# Nanobody mutations against an ABC transporter ATP-binding protein

The target is an ABC transporter ATP-binding protein from Eubacteriales.

Target sequence: MIELEKIEKIYNAGKATETHALKDINLRIEEGDMVAITGPSGSGKSTLLHIIAGIDSPSSGEYRFCGKLVSDMSDKERCRIRNQKIGMIMQDFGLLGNDTVLRNVCLPEVIGGRYNRKFENKAKEILSAVGLSGLEQKKTNQLSGGQRQRVAIARALAMDAKIIIADEPTGALDSENTDSLMDLLLELNRQGITIIIVSHDPKVAMRCPIRYRIEDGRIE

Starting nanobody, numbered sequentially along the chain: QVQLVESGGGSVQAGGSLRLSCAASGNVRSIRAMGWFRQGPGKEREGVASIWTIFGNTYYTDSVKGRFTISQDNAKNTIYLQMNSLKPEDTAMYFCAGSLSFPYDSFDEDEYDYWGRGTQVTVSS

Co-folded model of the target and the binder:
Amino acid sequence: MIELEKIEKIYNAGKATETHALKDINLRIEEGDMVAITGPSGSGKSTLLHIIAGIDSPSSGEYRFCGKLVSDMSDKERCRIRNQKIGMIMQDFGLLGNDTVLRNVCLPEVIGGRYNRKFENKAKEILSAVGLSGLEQKKTNQLSGGQRQRVAIARALAMDAKIIIADEPTGALDSENTDSLMDLLLELNRQGITIIIVSHDPKVAMRCPIRYRIEDGRIE
Amino acid sequence: QVQLVESGGGSVQAGGSLRLSCAASGNVRSIRAMGWFRQGPGKEREGVASIWTIFGNTYYTDSVKGRFTISQDNAKNTIYLQMNSLKPEDTAMYFCAGSLSFPYDSFDEDEYDYWGRGTQVTVSS
């Protein structure tokens, strides 16, 4: 599914602030994998995640997504990966706080011009399945952190995302809500969704069968 | 690609029971929903029952509620349709269908990407 070969990432090349964020990264993630990426602050783990998510481009090396070289893709194809095939779960939730739960879940279809009433019914069923039944019309800024993460997951599922990428998804959660969110992610993985988590928390990482550690821009 | 193979069809007298099976093979991890459709003599194909493979949500058309039960065995990548209290109007070719997405409408044929060849169910009076 995801294949990185000799990936390098350099910021501010040739300047006094030059940073070699990723160095010779080789990584393979298969469909249905449950993967943790760990490492200290500044190690490159978020940079790696952003390249995988299609948010940022490598400076050199090869990134293949489902067998196709990403550098050969059109802008439309890369946008589709970023917005439809990959569901992002962020520590800051990535939600429109002044919009309702239902609106946030439906937003990718609205932007894509494919929104209709039947999609709302699908979204409501998914919201019920992730434990948010009855909250469809509540504004997301009125939700707990755990509930907001479940809205982000519901949004990804409503778009039929095949991969969920989570950047410190439990960082703002207490222990009970962390365990609850991780249980949901593990169940989605058991049912065939590929999950990639960046976390500094060893308890979160140990729940993932596949673990990579990054230090100083290198996979150890 | 996903391949769907139905089994368990046959003839039965009214009031009897049959259990249909649909085994999925190939890229089965891509399937989000599976369901049963049927086509009676001279009729259009209609939805019968559907199940979301991840969350287990089940859906039934009104004419079969309380008589038919859809279930799944994830270890065997198989769904079942237990048909009880069968009526002559249940006589049809029964098709298994699979979707790569959670359907907007569980009984809309256009929501389903893969189809089996069907198994005949005949209910005599």

The structures and binding effects described here are computed predictions, and experiments might show otherwise.

## Step 1: tyrosine 104 to threonine and serine 106 to asparagine

In the binder's CDR3 loop, Tyr104 rests against target Lys118, Phe119 and Lys122, while Ser106 makes no stable contact. The double mutant outperforms the starting design in silico and becomes the current lead. Thr104 reaches the same residues, and Asn106 remains unengaged. A smaller side chain may fit this helical patch more easily, though this step cannot separate the two mutations.

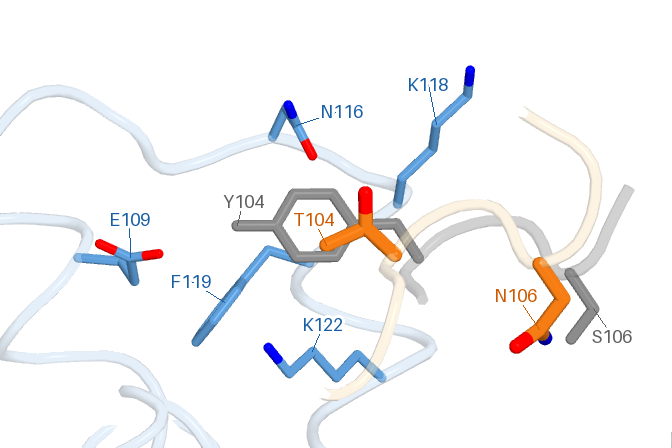
Tyrosine 104 to threonine and serine 106 to asparagine near target Lys118, Phe119 and Lys122, with old side chains gray, new ones orange and target residues blue. Here and below, any dashes link polar atoms that lie close in one sampled model; only those that persist from model to model count as bonds in the text.

## Step 2: tryptophan 52 to histidine

Trp52, in CDR2, lies across target Lys122, Glu125 and Ile126. The predicted effect of histidine is strongly negative, and tryptophan stays. The variant cannot be placed reliably on the target. Its smaller, more polar ring probably fails to cover the helix surface that the indole buries.

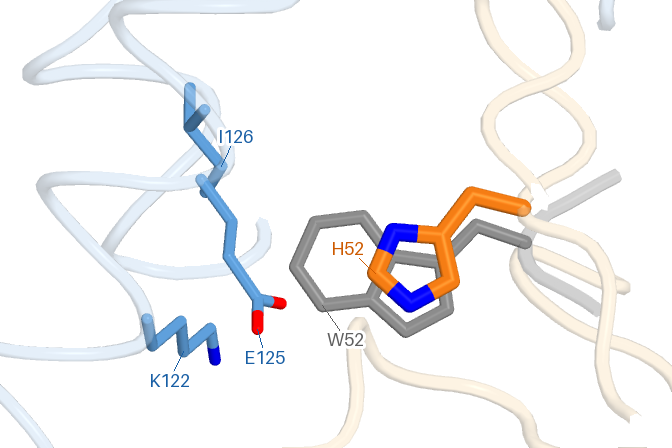
Tryptophan 52 to histidine, with target Lys122, Glu125 and Ile126.

## Step 3: proline 103 to arginine

Pro103 of CDR3 only grazes target Lys122. Arginine is predicted to impair binding severely and is dropped. No dependable bound structure emerges. With so little direct contact, proline may matter because its rigid ring shapes the loop and positions its neighbors.

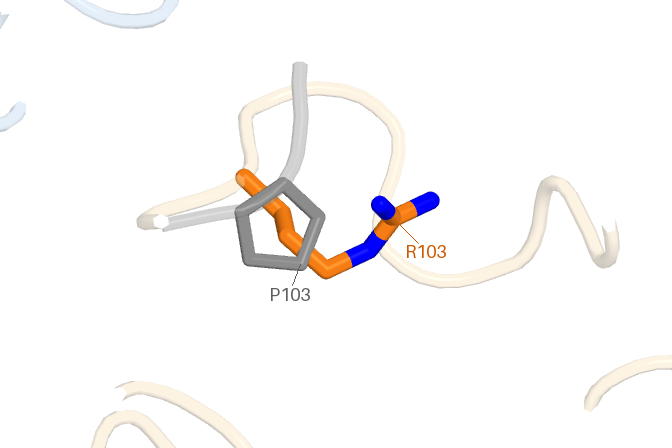
Proline 103 to arginine, with no target residue near enough to show.

## Step 4: serine 101 to valine

Ser101, in CDR3, brushes target Asp160. Valine performs about as well as the current lead in silico and is not adopted. It makes fuller contact with Asp160, but binder Phe102 stops packing against target Lys122, so the changes may cancel.

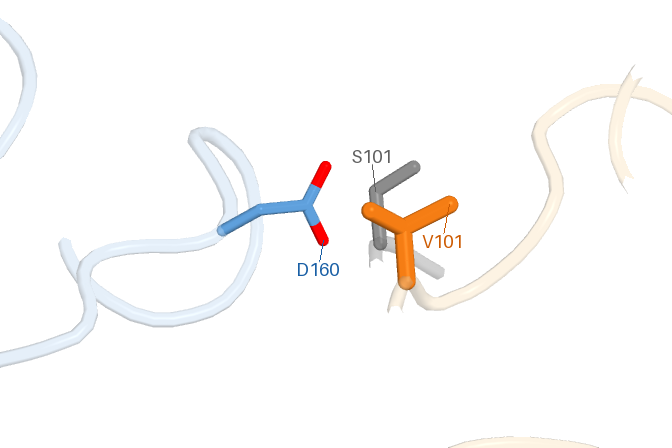
Serine 101 to valine beside target Asp160.

## Step 5: threonine 53 to aspartate and phenylalanine 102 to tyrosine

Thr53 of CDR2 lightly touches target Gln191. Phe102 of CDR3 leans on target Lys122 and Leu157, and its backbone hydrogen-bonds to Lys122 and Asp160. Together the mutations underperform in silico, and neither is kept.

Asp53 sits more firmly against Gln191, while Tyr102 keeps the backbone bonds but loses the packing with Lys122. Target Leu188 now meets binder Ile54 instead of Phe55. Added polarity near nonpolar surface may be costly, but either mutation could be responsible.

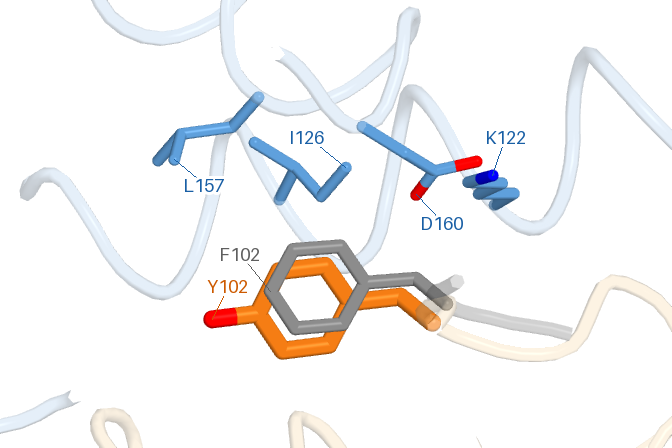
Phenylalanine 102 to tyrosine among target Lys122, Ile126, Leu157 and Asp160.

## Step 6: arginine 32 to leucine

Arg32, in CDR1, lies against target Ile193. Leucine leaves predicted binding about the same, so arginine remains. Leu32 contacts target Asp160 and Lys162 instead. Hydrogen bonds also appear from binder Asn74, Ser101 and the Leu100 backbone to target Gln191, Asp160 and Lys162, respectively. The contacts do not explain why these additions bring no gain.

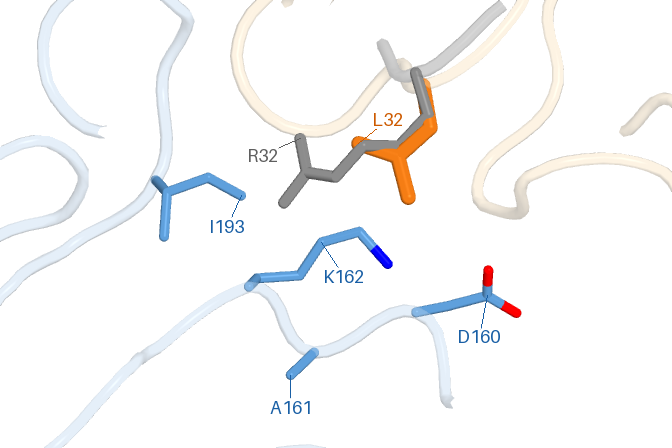
Arginine 32 to leucine, with target Asp160, Lys162 and Ile193.

## Step 7: arginine 29 to glutamine and serine 101 to lysine

Arg29 of CDR1 hydrogen-bonds to the backbone of target Asn189 and rests on Gly192, while binder Ser101 skims target Asp160. The predicted effect of the pair is neutral, and the current lead stands. Gln29 retains only the Gly192 contact, and Lys101 settles against Asp160. A loss at one site may offset a gain at the other, or both may matter little.

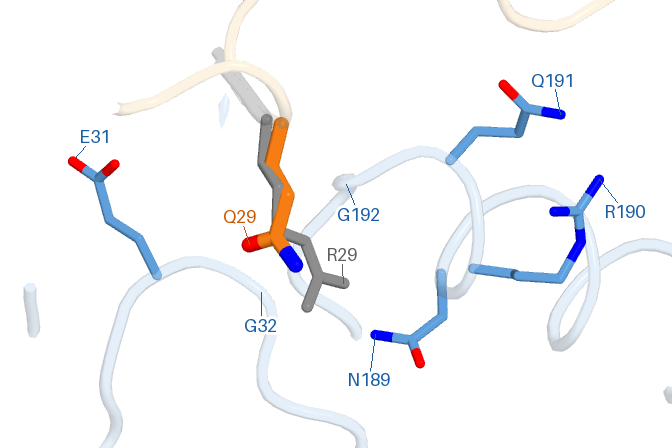
Arginine 29 to glutamine near target Asn189 and Gly192.

## Step 8: arginine 29 to tyrosine

Binder Arg29, which contacts target Asn189 and Gly192, now changes alone. Tyrosine roughly matches the current lead in silico and is not retained. The hydrogen bond disappears, but the ring spreads over target Glu31, Gly32 and Gly192. These loops seem to accept broader packing in place of a polar contact.

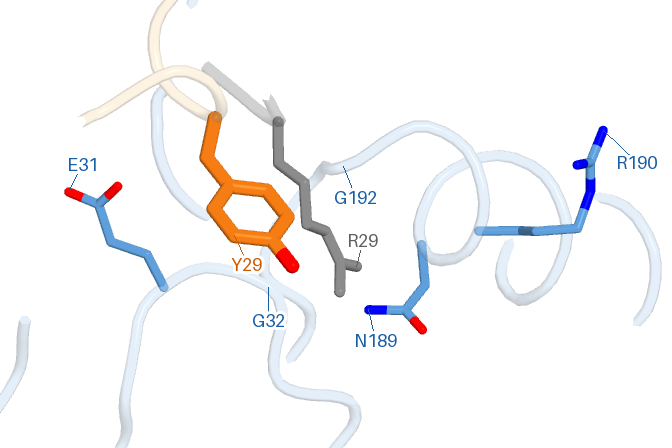
Arginine 29 to tyrosine, with target Glu31, Gly32, Asn189 and Gly192.

## Step 9: aspartate 105 to glycine

In CDR3, Asp105 lies alongside target Lys118 and forms a salt bridge with it. Glycine is predicted to impair binding and is discarded. The variant's placement on the target is uncertain. Removing the carboxylate rules out the salt bridge, and glycine may also loosen the loop.

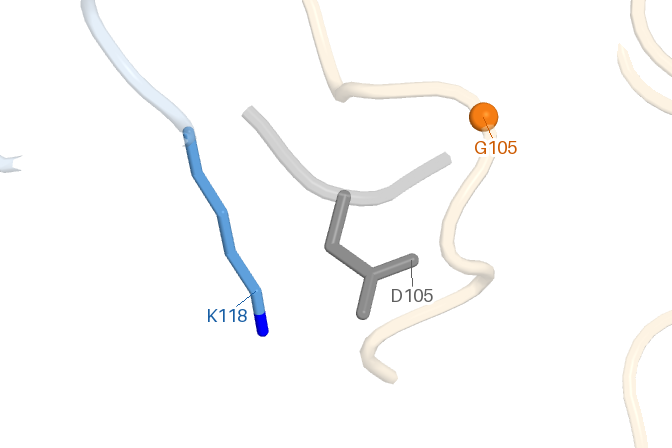
Aspartate 105 to glycine, overlaid on the earlier design's pose beside target Lys118.

## Step 10: serine 30 to aspartate

Ser30 of CDR1 has no lasting contact with the target. Predicted binding is essentially unchanged with aspartate, and serine stays. Asp30 forms a salt bridge with target Lys162, and binder Ser101 gains a hydrogen bond to target Asp160. However, the new charge also approaches target Glu31, and that repulsion may cancel the benefit.

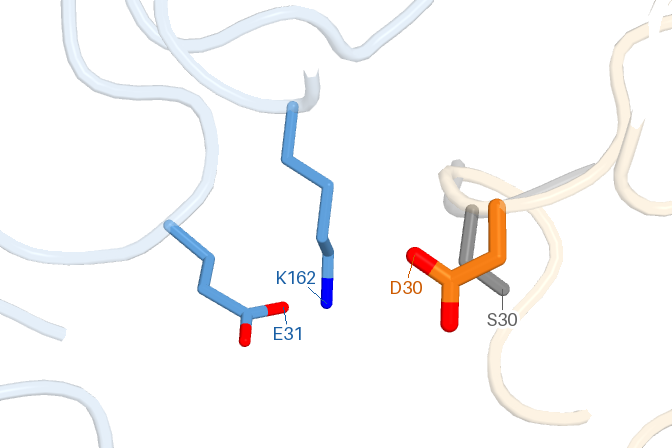
Serine 30 to aspartate, with target Glu31 and Lys162.

## Step 11: isoleucine 54 to threonine and tyrosine 59 to isoleucine

In CDR2, Ile54 touches target Gln191, and Tyr59 both rests against and hydrogen-bonds to target Glu125. The pair makes no clear difference in silico and is not carried forward. Thr54 still meets Gln191, Ile59 scarcely reaches Glu125, and binder Phe102 and Thr104 no longer pack against target Lys122. This tolerance suggests that the Tyr59 hydrogen bond is dispensable, although compensation between the mutations is possible.

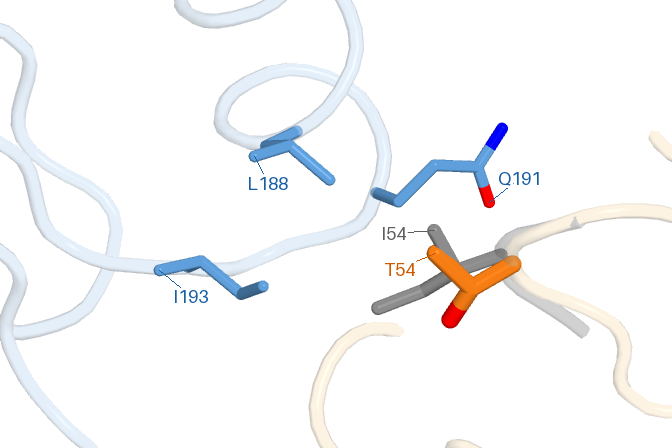
Isoleucine 54 to threonine near target Leu188, Gln191 and Ile193.

## Step 12: aspartate 110 to glutamate

Asp110, in CDR3, does not consistently reach the target. Glutamate has a neutral predicted effect, leaving the current lead in place. It likewise finds no partner, and a change that preserves charge outside the interface probably disturbs little.

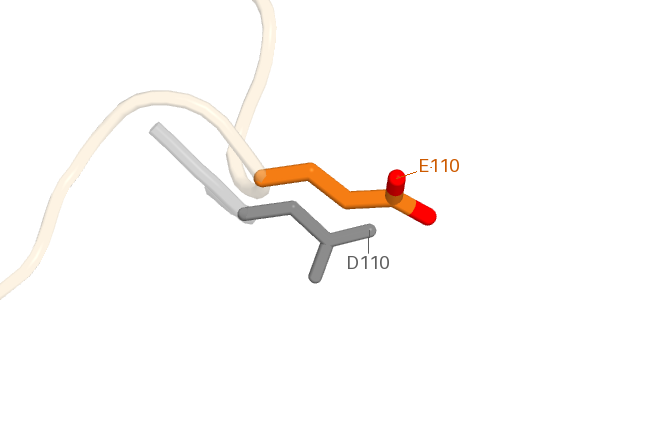
Aspartate 110 to glutamate, with no target residue close enough to appear.

## Step 13: phenylalanine 55 to valine

Phe55 of CDR2 nestles among target Ala129, Val130, Leu157 and Leu188. The valine variant underperforms in silico and is set aside. Val55 reaches only Ala129. Although hydrophobic, it appears too short to span this nonpolar patch between helices.

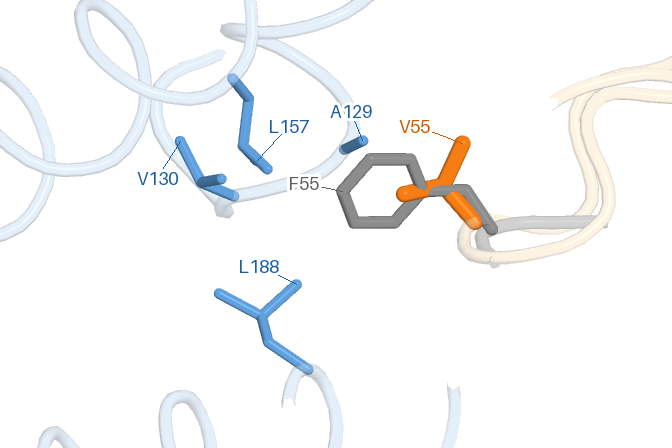
Phenylalanine 55 to valine among target Ala129, Val130, Leu157 and Leu188.

## Step 14: threonine 104 to tyrosine

Binder Thr104, which contacts target Lys118, Phe119 and Lys122, returns to its starting identity while binder Asn106 remains. The predicted effect is negative, so threonine is kept. Tyrosine touches the same residues, leaving the difference unexplained by contacts, though its bulk may fit less comfortably. This isolated comparison supports crediting Thr104 for at least part of the gain in step 1.

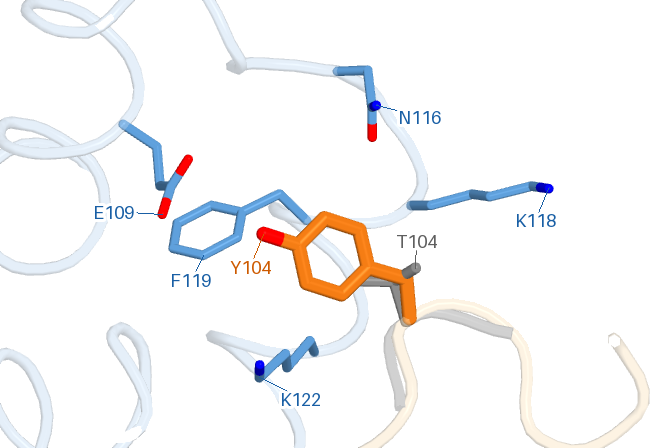
Threonine 104 to tyrosine beside target Lys118, Phe119 and Lys122.

## Step 15: phenylalanine 102 to isoleucine

Binder Phe102 sits against target Lys122 and Leu157, with backbone hydrogen bonds to Lys122 and Asp160. Isoleucine is predicted to improve binding and joins the current lead.

Ile102 preserves those bonds and the Lys122 packing but leaves Leu157. The backbone of binder Leu100 gains a hydrogen bond to target Lys162, while binder Thr104 loses contact with target Lys122. A more compact hydrophobic side chain may let CDR3 seat better.

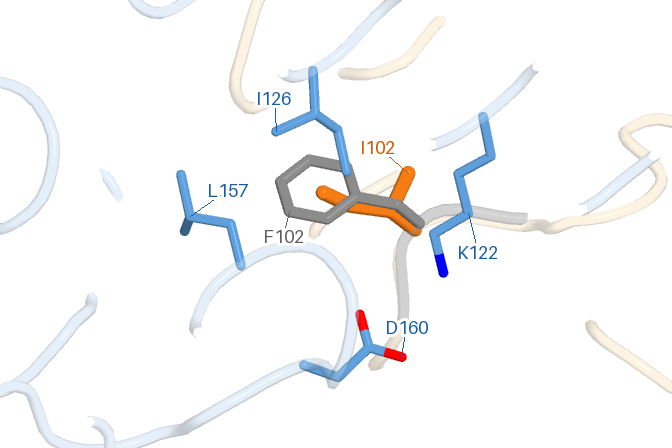
Phenylalanine 102 to isoleucine, with target Lys122, Ile126, Leu157 and Asp160.

## Step 16: valine 28 to threonine

Val28, in CDR1, has no regular partner on the target. Threonine performs on a par with the current lead in silico and is not adopted. It too stays off the interface, where adding a hydroxyl to a similar shape likely matters little.

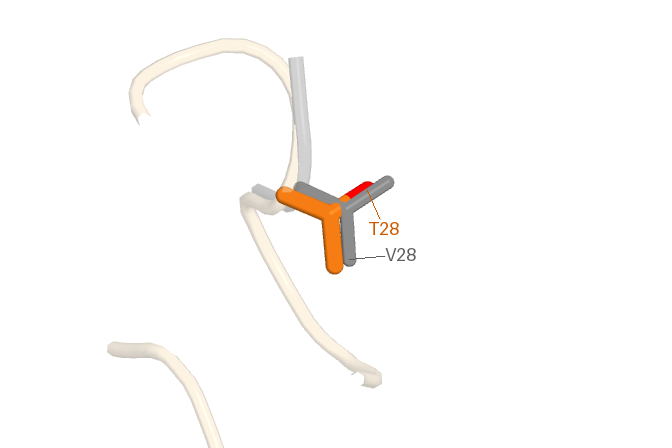
Valine 28 to threonine, with no target residue within drawing range.

## Step 17: serine 101 to aspartate

Binder Ser101 makes only glancing contact with target Asp160. The aspartate variant outperforms the current lead in silico and replaces it. Asp101 lies against Asp160, bringing like charges together, but also forms a salt bridge with target Lys162. That attraction plausibly outweighs the repulsion. Valine and lysine contacted Asp160 without this bridge and brought no gain, although both were tried in an earlier lead and lysine came with another mutation.

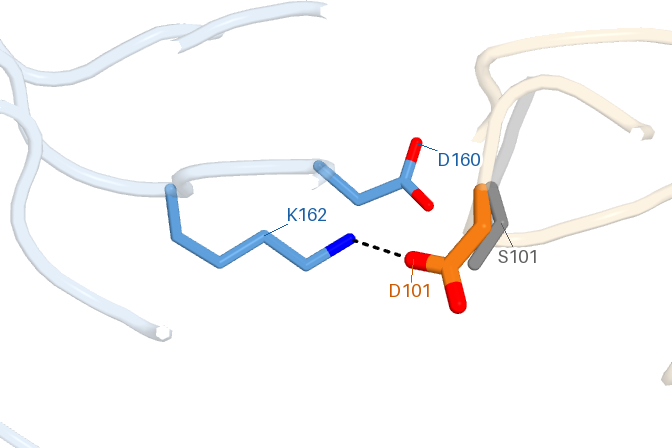
Serine 101 to aspartate beside target Asp160 and Lys162.

## The resulting design

The best design combines serine 101 to aspartate, phenylalanine 102 to isoleucine, tyrosine 104 to threonine and serine 106 to asparagine, all in CDR3. It far outperforms the starting nanobody in silico, and its interface is predicted with moderate confidence.

Final sequence: QVQLVESGGGSVQAGGSLRLSCAASGNVRSIRAMGWFRQGPGKEREGVASIWTIFGNTYYTDSVKGRFTISQDNAKNTIYLQMNSLKPEDTAMYFCAGSLDIPTDNFDEDEYDYWGRGTQVTVSS

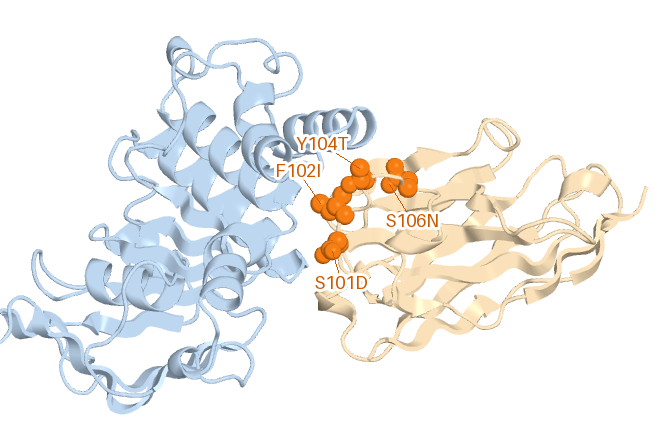
The whole final complex, with the target pale blue, the binder pale orange and side chains that differ from the start as orange spheres.

## What the predictions favor for this target

In CDR2, the predictions favor large hydrophobic side chains. Trp52 covers target Lys122, Glu125 and Ile126, and Phe55 spans target Ala129, Leu157 and Leu188. Alongside them, binder Asn57 hydrogen-bonds to target Glu125, a contact that no step tests.

In CDR3, they favor compact residues flanked by acidic ones. Ile102 keeps its backbone bonded to target Lys122 and Asp160, Pro103 probably holds the loop's shape, and Thr104 fits against target Lys118 and Phe119. On either side, binder Asp101 and Asp105 pair with target Lys162 and Lys118, respectively. Binder Asn106 has no demonstrated role, and the mutations tried in CDR1 and at binder positions 54, 59 and 110 are tolerated without gain.

The predictions argue against shrinking the binder's aromatics at 52 and 55, replacing Pro103 with arginine, restoring tyrosine at 104 or removing the acidic side chain at 105. They also disfavor combining aspartate at 53 with tyrosine at 102.